# Interface variants of a nanobody designed against a RimI-like acetylase

The target is a ribosomal protein S18 acetylase RimI-like enzyme from Actinomycetes.

Target sequence: MDAHPEIRTARPDDFARIAAVIDDWWGRPMQSAVPRLFLDHFHPTSLAADIADTGNRGDGGGGGDGGDGGDGGGGGGGGDGRDGLAGFLIGFPSPAQPDAAYIHFVGISPDHRRTGLGARFYERFFAIAREAGRSRVRAITSPVNTRSAAFHRAMGFTESGPIADYDGPGADRLLFERTL

Starting nanobody, numbered sequentially along the chain: QVQLVESGGGLVQPGGSLRLSCAASGFPVDDEDYDLVGWFRQAPGQGLEAVAAISVSVGSTLYADSVKGRFTISRDNSKNTLYLQMNSLRAEDTAVYYCAAMIFGGMDSPDNILYWGQGTLVTVSS

Here is the predicted structure of the unmutated complex.
């Protein structure tokens, strides 16, 4: 069928790429949702997808005018002058809950939302969690974003809550758990 | 205009079967336009429960624990139609069943999109 952005393991330098887009993707300040430490420590179990590249660095007109003058072959090494993300997922096996893995945050570029990338990220993370010997995946969301909650239910999570003041006064959360 | 139209609901005895259909119209027939298509249900006085879904680009199926082994979700892309085969029906399956299609923009994203059908009533009673 149609080509889709390829999902890869995240790298520590993906922090700068996420920081460059996250406010725009949410339409409000969101940098505090993904501090650098998440990429520094959890990149091996986190995921990214790059904006597709044809293997030549011709500057045909995208905002992705890399500027490095580098050659980024078709299979694409890092640092080639194309820095755009199609999406990301930050997640990790829980150090405190040995049966669980946790999805902290997920974002999809507006230009790549109609590619099924969100569901593909979750499915890839479920595989990562299974390979790490985890039997459950957990996440939390805001109770006011009912569409985000519906997505998690449809991905096989069981919802509980809302828990009042979970993240401090007025910061209620829905809790989600999926058995793998 | 996007429309999802459910059909196939009705009254059935416990242990019986029904097949729900959801015809989609007014949106692209490209099955890669959505992250998920699926079925939700709402029993009287209860919240909305996800029943079954297809991850569109991966093609995998997902089921609520309460329906695993009894319900089967499928789709026919040539007819742009989603199905839910419901076997071994129980009284607790009584609900309005809604077809849904989703585009996911991110966790808590304001740009998440969710389309719903009008619902079809399933009543399981002895």
């Amino acid at each position: 069928m149609d080509a889709h952005p390829e999902i890869r393991t995240a790298r520590p330098d993906d922090f700068a790429r996420i920081a460059a887009v996250i406010d725009d993707w949410w339409g409000r300040p969101m940098q505090s949702a993904v501090p650098r430490l998440f990429l520094d420590h959890f990149h091996p179990t986190s995921l990214a997808a790059d904006i597709a590249d044809t293997g030549n660095r011709g500057d045909g007109g995208g905002g992705g005018d890399g500027g490095d003058g580098g050659d980024g072959g078709g299979g694409g090494g890092g640092g080639d002058g194309r820095d755009g993300l199609a999406g990301f997922l930050i997640g990790f096996p829980s150090p405190a809950q040995p049966d669980a893995a946790y999805i902290h945050f997920v974002g999809i570029s507006p230009d790549h939302r109609r590619t099924g990338l969100g569901a593909r990220f979750y499915e890839r993370f479920f595989a990562i969690a299974r390979e790490a010997g985890r039997s459950r995946v957990r996440a939390i969301t805001s109770p006011v974003n009912t569409r985000s909650a519906a997505f998690h239910r449809a991905m096989g999570f069981t919802e509980s809550g809302p828990i009042a003041d979970y993240d401090g006064p007025g910061a209620d959360r829905l809790l989600f758990e999926r058995t793998l | 205009q996007v429309q999802l139209v459910e059909s196939g609901g009705g009254l059935v005895q416990p242990g019986g079967s029904l097949r729900l259909s959801c015809a989609a119209s007014g949106f692209p027939v490209d099955d890669e336009d959505y992250d998920l298509v699926g079925w939700f249900r709402q029993a009287p006085g209860q919240g909305l429960e996800a029943v079954a879904a297809i991850s569109v680009s991966v093609g995998s199926t997902l089921y609520a624990d309460s329906v695993k082994g009894r319900f089967t979700i499928s789709r026919d892309n040539s007819k742009n139609t989603l199905y839910l085969q419901m076997n071994s029906l129980r009284a607790e399956d009584t609900a309005v069943y809604y077809c849904a299609a989703m585009i996911f923009g991110g966790m808590d994203s304001p740009d998440n999109i969710l389309y719903w059908g009008q619902g079809t009533l399933v009543t399981v009673s002895s």

All structures and outcomes here come from computational predictions of the binding interface, and none is measured.

## D108I

In the starting design, the first template, CDR3 residue D108 lies against target T141, S142 and N145. Its side chain hydrogen-bonds to the S142 backbone, and its own backbone bonds to target N145 and S148. The D108I mutant ranks far worse. No reliable binding pose emerges, plausibly because isoleucine puts a hydrocarbon into a polar site and cannot make the side-chain hydrogen bond.

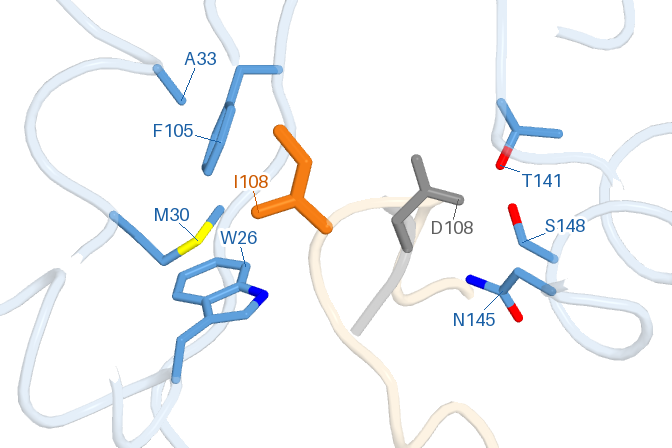
Binder change D108I, with the old side chain in gray, the new one in orange and target residues, including T141, N145 and S148, in blue. Dashes in these pictures mark polar contacts in a single prediction; the discussion ignores those that don't recur across predictions.

## I103L

The binder's I103, also in CDR3, rests against target R113. Changing it to leucine gives a mutant that ranks far worse than the template. The complex is too uncertain for contacts to be assigned. Since the two residues match in size and greasiness, branching may matter to the loop's shape, but the R113 contact alone does not explain so large an effect.

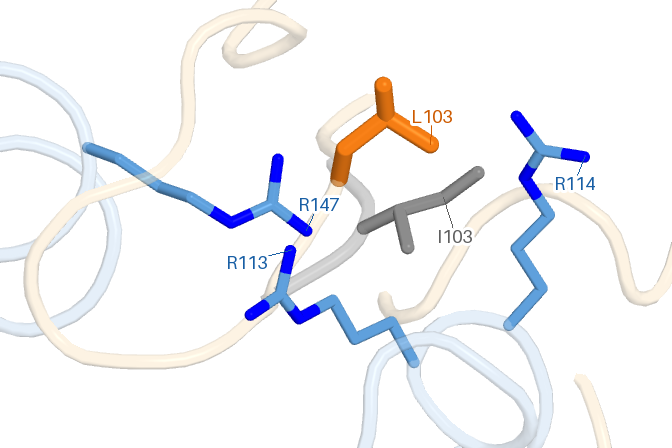
Binder change I103L beside target R113, R114 and R147.

## L36W

CDR1 residue L36 meets a hydrophobic patch formed by F151, A154 and M155 on a target helix. With tryptophan here, the design ranks far worse. The nanobody can no longer be placed with confidence, which suggests that the patch has room for leucine but not for a bulky indole ring.

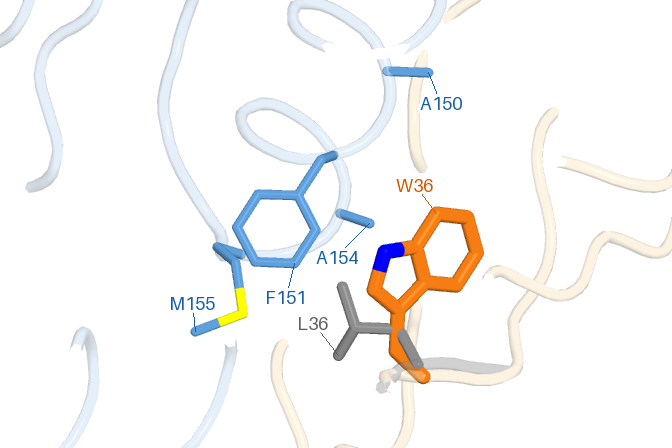
The L36W mutant laid onto the template's pose, with target A150, F151, A154 and M155.

## N112E

N112 in CDR3 leans on target R147 and hydrogen-bonds to it through the binder backbone. The N112E mutant ranks worse. Although glutamate could in principle pair with the arginine, the prediction yields no dependable pose. A nearby opposite charge appears insufficient to justify a longer, acidic side chain.

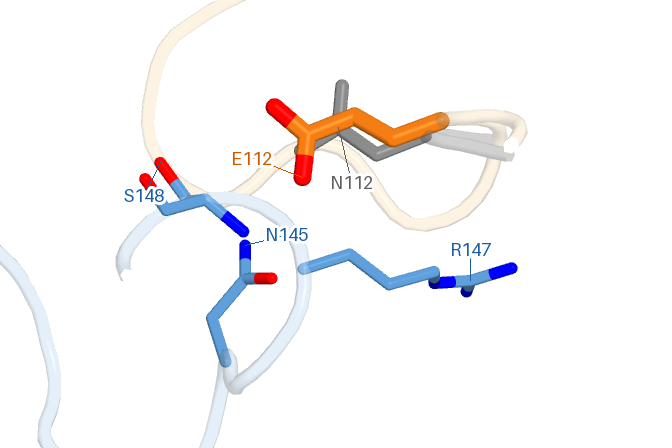
Binder change N112E near target N145, R147 and S148.

## S55I

CDR2 residue S55 only grazes target A119 and E123. Isoleucine in its place ranks better, and this mutant becomes the template. I55 packs against target E123 and M155, while binder S109 loses its contact with target W26. The larger, nonpolar side chain probably fills space between two target helices that serine leaves open.

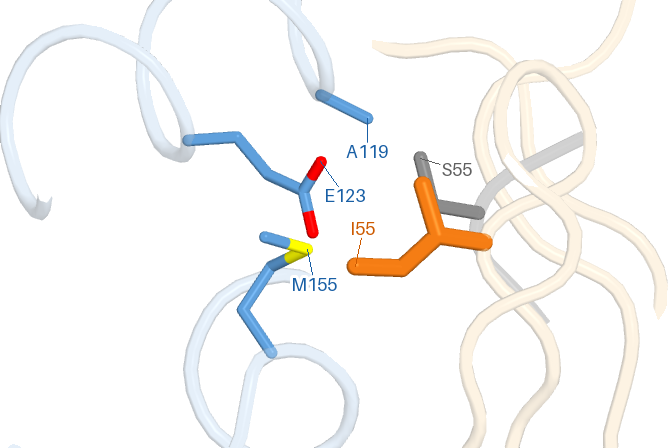
Binder change S55I with target A119, E123 and M155.

## L114V

Near the end of CDR3, binder L114 contacts target R147. Shortening it to valine produces a design that ranks better, so the change joins S55I in the template. V114 still touches R147, and binder M102 loses contact with target F151. These contacts do not account for the gain, though valine's preference for an extended backbone might steady the base of the loop.

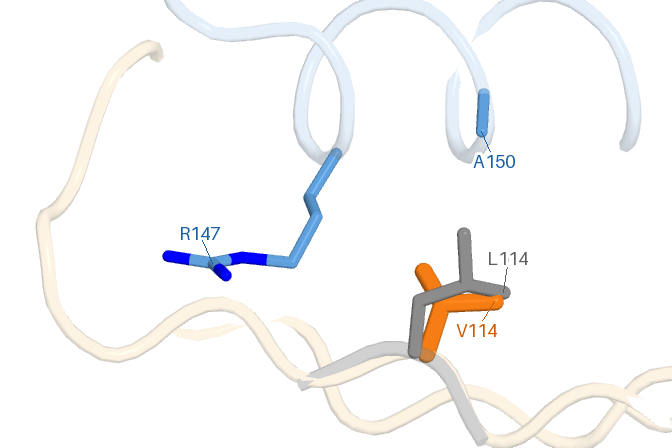
Binder change L114V next to target R147 and A150.

## D108Y

This change puts tyrosine in place of binder D108, which sits against target T141, S142 and N145 and hydrogen-bonds with S142, N145 and S148. The mutant ranks far worse than the template. Y108 packs against target F105, T141 and S142, but the original hydrogen bonds give way to backbone bonds with target W26 and R28. Binder F104 also loses target G118. As with isoleucine, nonpolar surface seems a poor substitute for the aspartate's polar network.

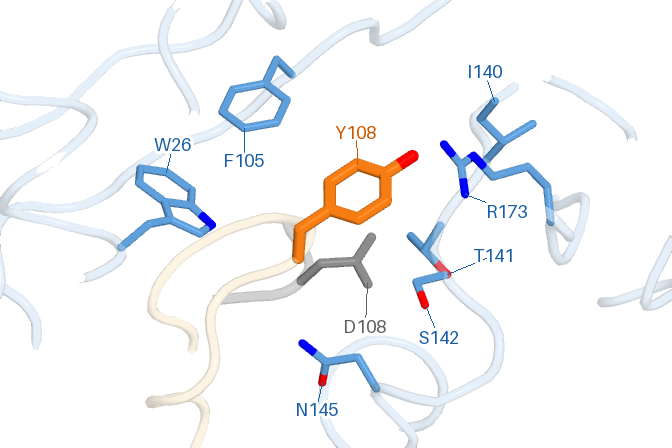
Binder change D108Y among target W26, F105, T141, S142 and N145.

## L62Y

L62 in CDR2 lies against target M155. The L62Y mutant ranks about the same, and the template keeps leucine. The tyrosine touches target G156 instead of M155, so one peripheral contact appears to be traded for another of similar value.

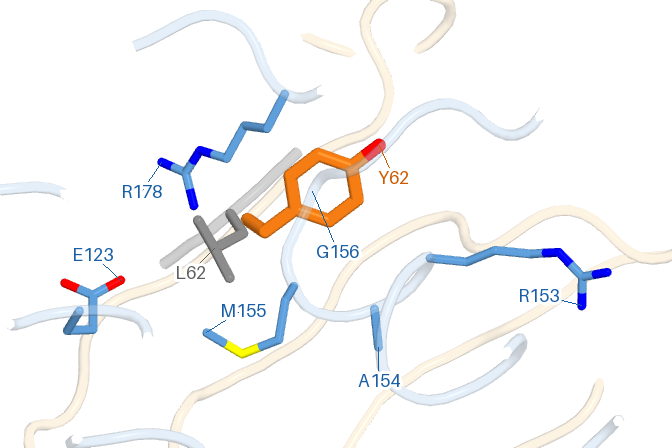
Binder change L62Y near target R153, A154, M155 and G156.

## D35N

In the template, CDR1 residue D35 contacts target G116, A119 and F151 and hydrogen-bonds to the backbone of G118 and A119. Asparagine, its neutral counterpart, ranks far worse. N35 retains only the G116 contact, and the hydrogen bonds disappear. Target G118 and A119 lie in the first turn of a helix, where exposed backbone NH groups typically favor a negative charge, so removing the carboxylate is the likely cost.

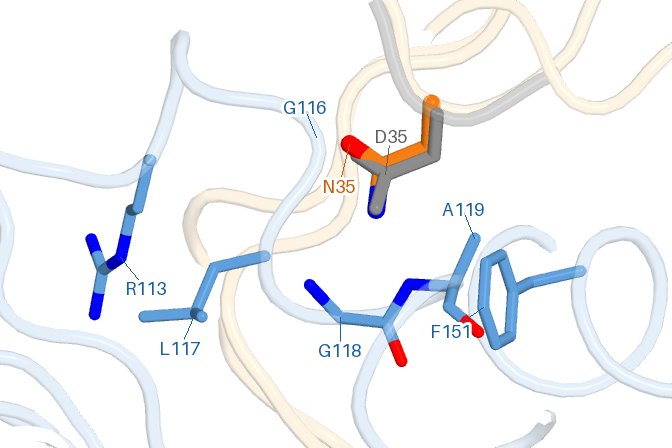
Binder change D35N with target G116, G118, A119 and F151.

## F104V

The ring of CDR3 residue F104 sits among target V106, G118, Y122, F151 and H152. A change to valine ranks far worse. V104 reaches only G118 and F151, while binder M102 regains its contact with target F151. Reduced packing may not be the whole cause, because valine also branches next to the backbone, which could disturb this part of the loop.

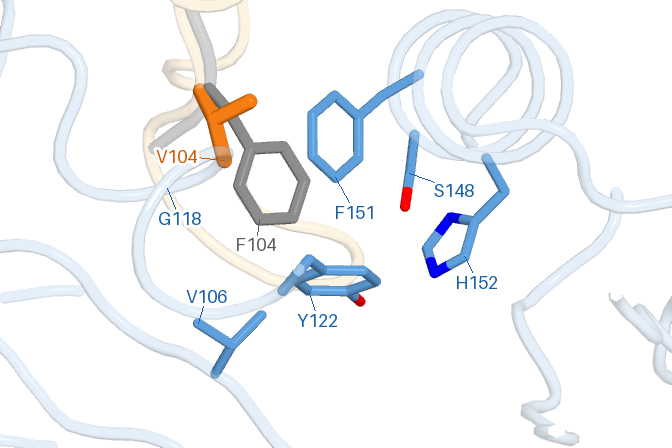
Binder change F104V among target V106, G118, Y122, F151 and H152.

## D35H

Histidine now replaces binder D35, the residue that touches target G116, A119 and F151 and bonds to the G118 and A119 backbone. The result ranks far worse than the template. H35 contacts G116, G118 and A119 and keeps the bond to G118, but loses the A119 bond and the F151 contact. Together with D35N, this suggests that the helix end needs a compact, negatively charged group more than polarity as such.

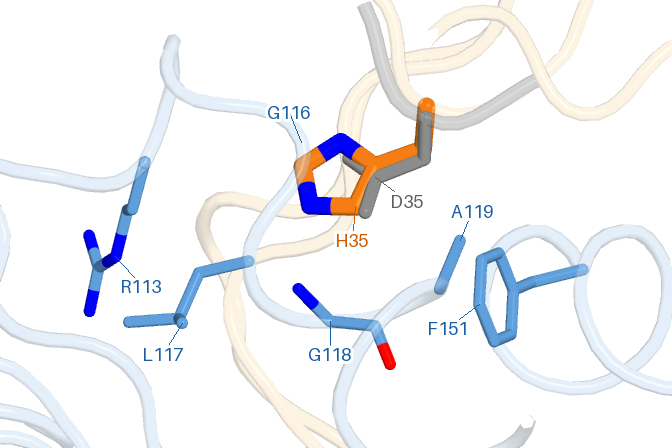
Binder change D35H beside target G116, L117, G118 and A119.

## F104I

This mutant substitutes isoleucine for binder F104, whose ring contacts target V106, G118, Y122, F151 and H152. It ranks far worse. Like valine, isoleucine touches only G118 and F151, so its extra carbon recovers none of the other contacts. Both residues branch at the beta carbon, a shape that may fit poorly here.

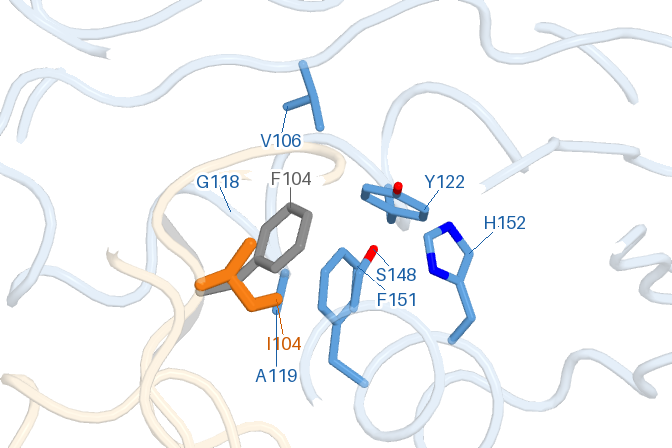
Binder change F104I with target V106, G118, Y122, F151 and H152.

## F104S

Serine puts a small polar group where binder F104 meets target V106, G118, Y122, F151 and H152. The mutant ranks about level with the template, which retains phenylalanine. S104 touches only F151, and binder M107 loses its backbone hydrogen bond to target W26. The contacts do not explain this tolerance, and it argues against lost packing as the sole problem with valine and isoleucine. Unbranched serine may permit a loop conformation that they hinder.

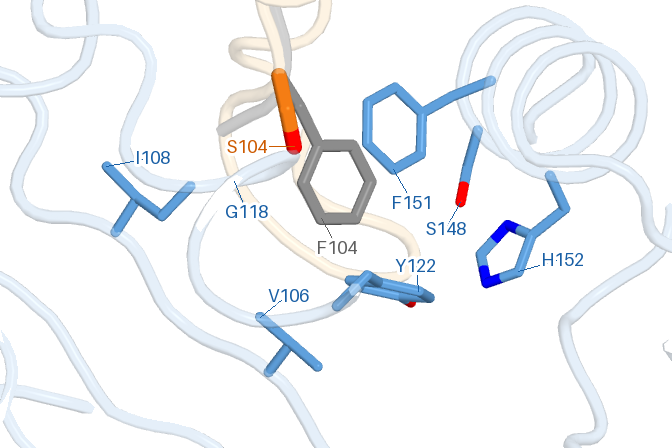
Binder change F104S among target V106, I108, Y122 and F151.

## M107Y

CDR3 residue M107 packs against target I103, F105, V106 and H152, and its backbone hydrogen-bonds to target W26 and V106. With tyrosine at this position, the design ranks worse. Those backbone bonds persist, but the ring lies against target F105, I140 and T141, and binder D108 loses its backbone bond to target S148. The rigid ring probably cannot follow methionine's path and unsettles its neighbor.

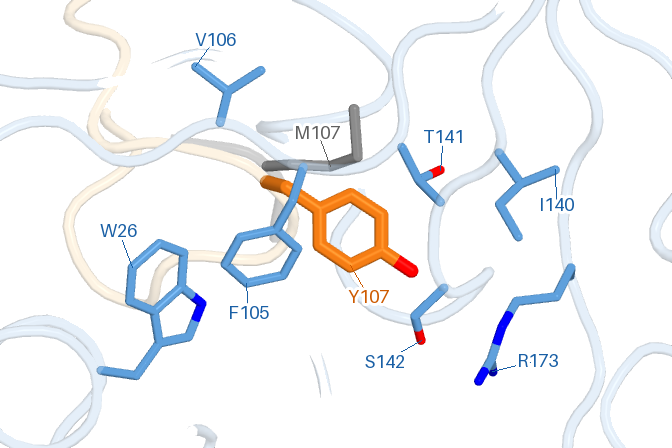
Binder change M107Y near target W26, F105, V106, I140 and T141.

## V58S

CDR2 residue V58 touches target E123 in the starting design but has no consistent target contact in the current template. Serine here ranks better and is carried forward. S58 hydrogen-bonds to E123, so the gain likely comes from exchanging an idle hydrophobic group for a hydroxyl that suits the acidic side chain.

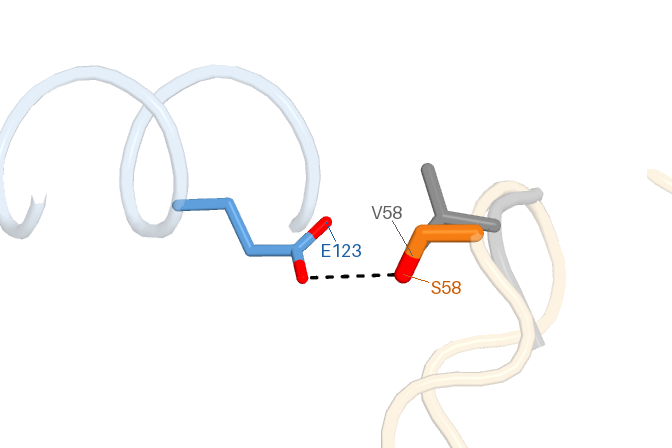
Binder change V58S beside target E123.

## L62F

Phenylalanine replaces binder L62, which still rests on target M155. The ranking is essentially unchanged, and leucine stays. F62 loses the M155 contact and only brushes target A154. As with tyrosine, the indifference suggests that packing at this position contributes little.

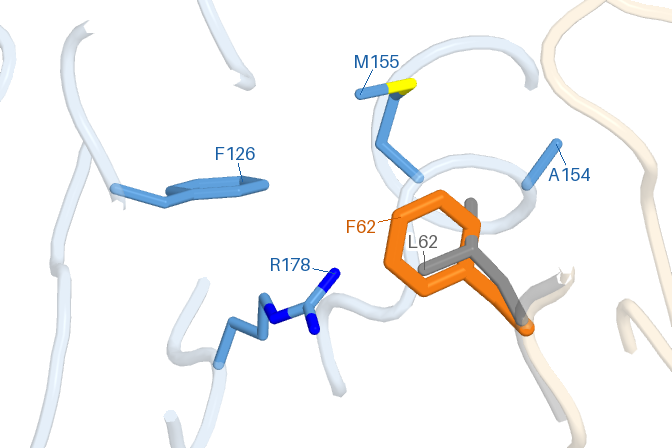
Binder change L62F with target F126, A154, M155 and R178.

## S55I, V58S and L114V together

The best design overall carries S55I, V58S and L114V. It ranks far better than the starting nanobody, and its interface is predicted with confidence.

Final sequence: QVQLVESGGGLVQPGGSLRLSCAASGFPVDDEDYDLVGWFRQAPGQGLEAVAAIIVSSGSTLYADSVKGRFTISRDNSKNTLYLQMNSLRAEDTAVYYCAAMIFGGMDSPDNIVYWGQGTLVTVSS

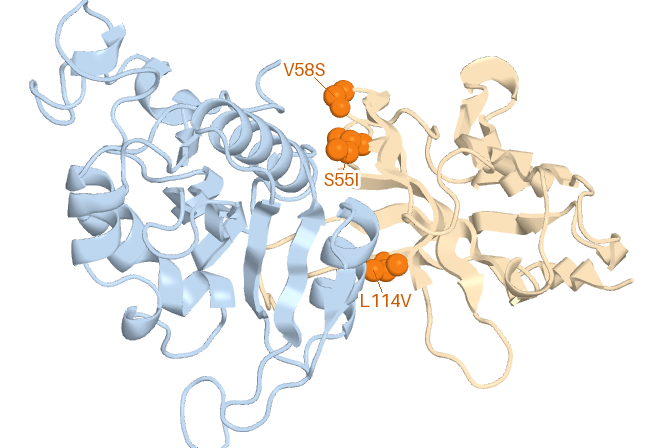
The whole final complex, with the target in pale blue, the binder in pale orange and the S55I, V58S and L114V side chains as orange spheres.

The predictions favor a binder with aspartate at positions 35 and 108, one bonding to the helix end at target G118 and A119, the other to the target loop around S142. Asparagine or histidine at 35, and isoleucine or tyrosine at 108, carry large penalties.

For nonpolar contacts, the predictions favor closely fitting side chains: binder L36 on the target's F151, A154 and M155 patch, I55 between target E123 and M155, and flexible M107 along the target strand at F105 and V106. Target E123 also suits small hydroxyl partners, supplied by binder S58 and S60. Beside target R147, the preferred binder residues are asparagine at 112 and valine at 114, and beside target R113, isoleucine at 103 is strongly preferred to leucine.

Other changes to avoid are tryptophan at binder position 36, tyrosine at 107, glutamate at 112, and valine or isoleucine at 104, where phenylalanine and serine rank similarly. Position 62 is permissive, accepting leucine, tyrosine or phenylalanine with little predicted difference.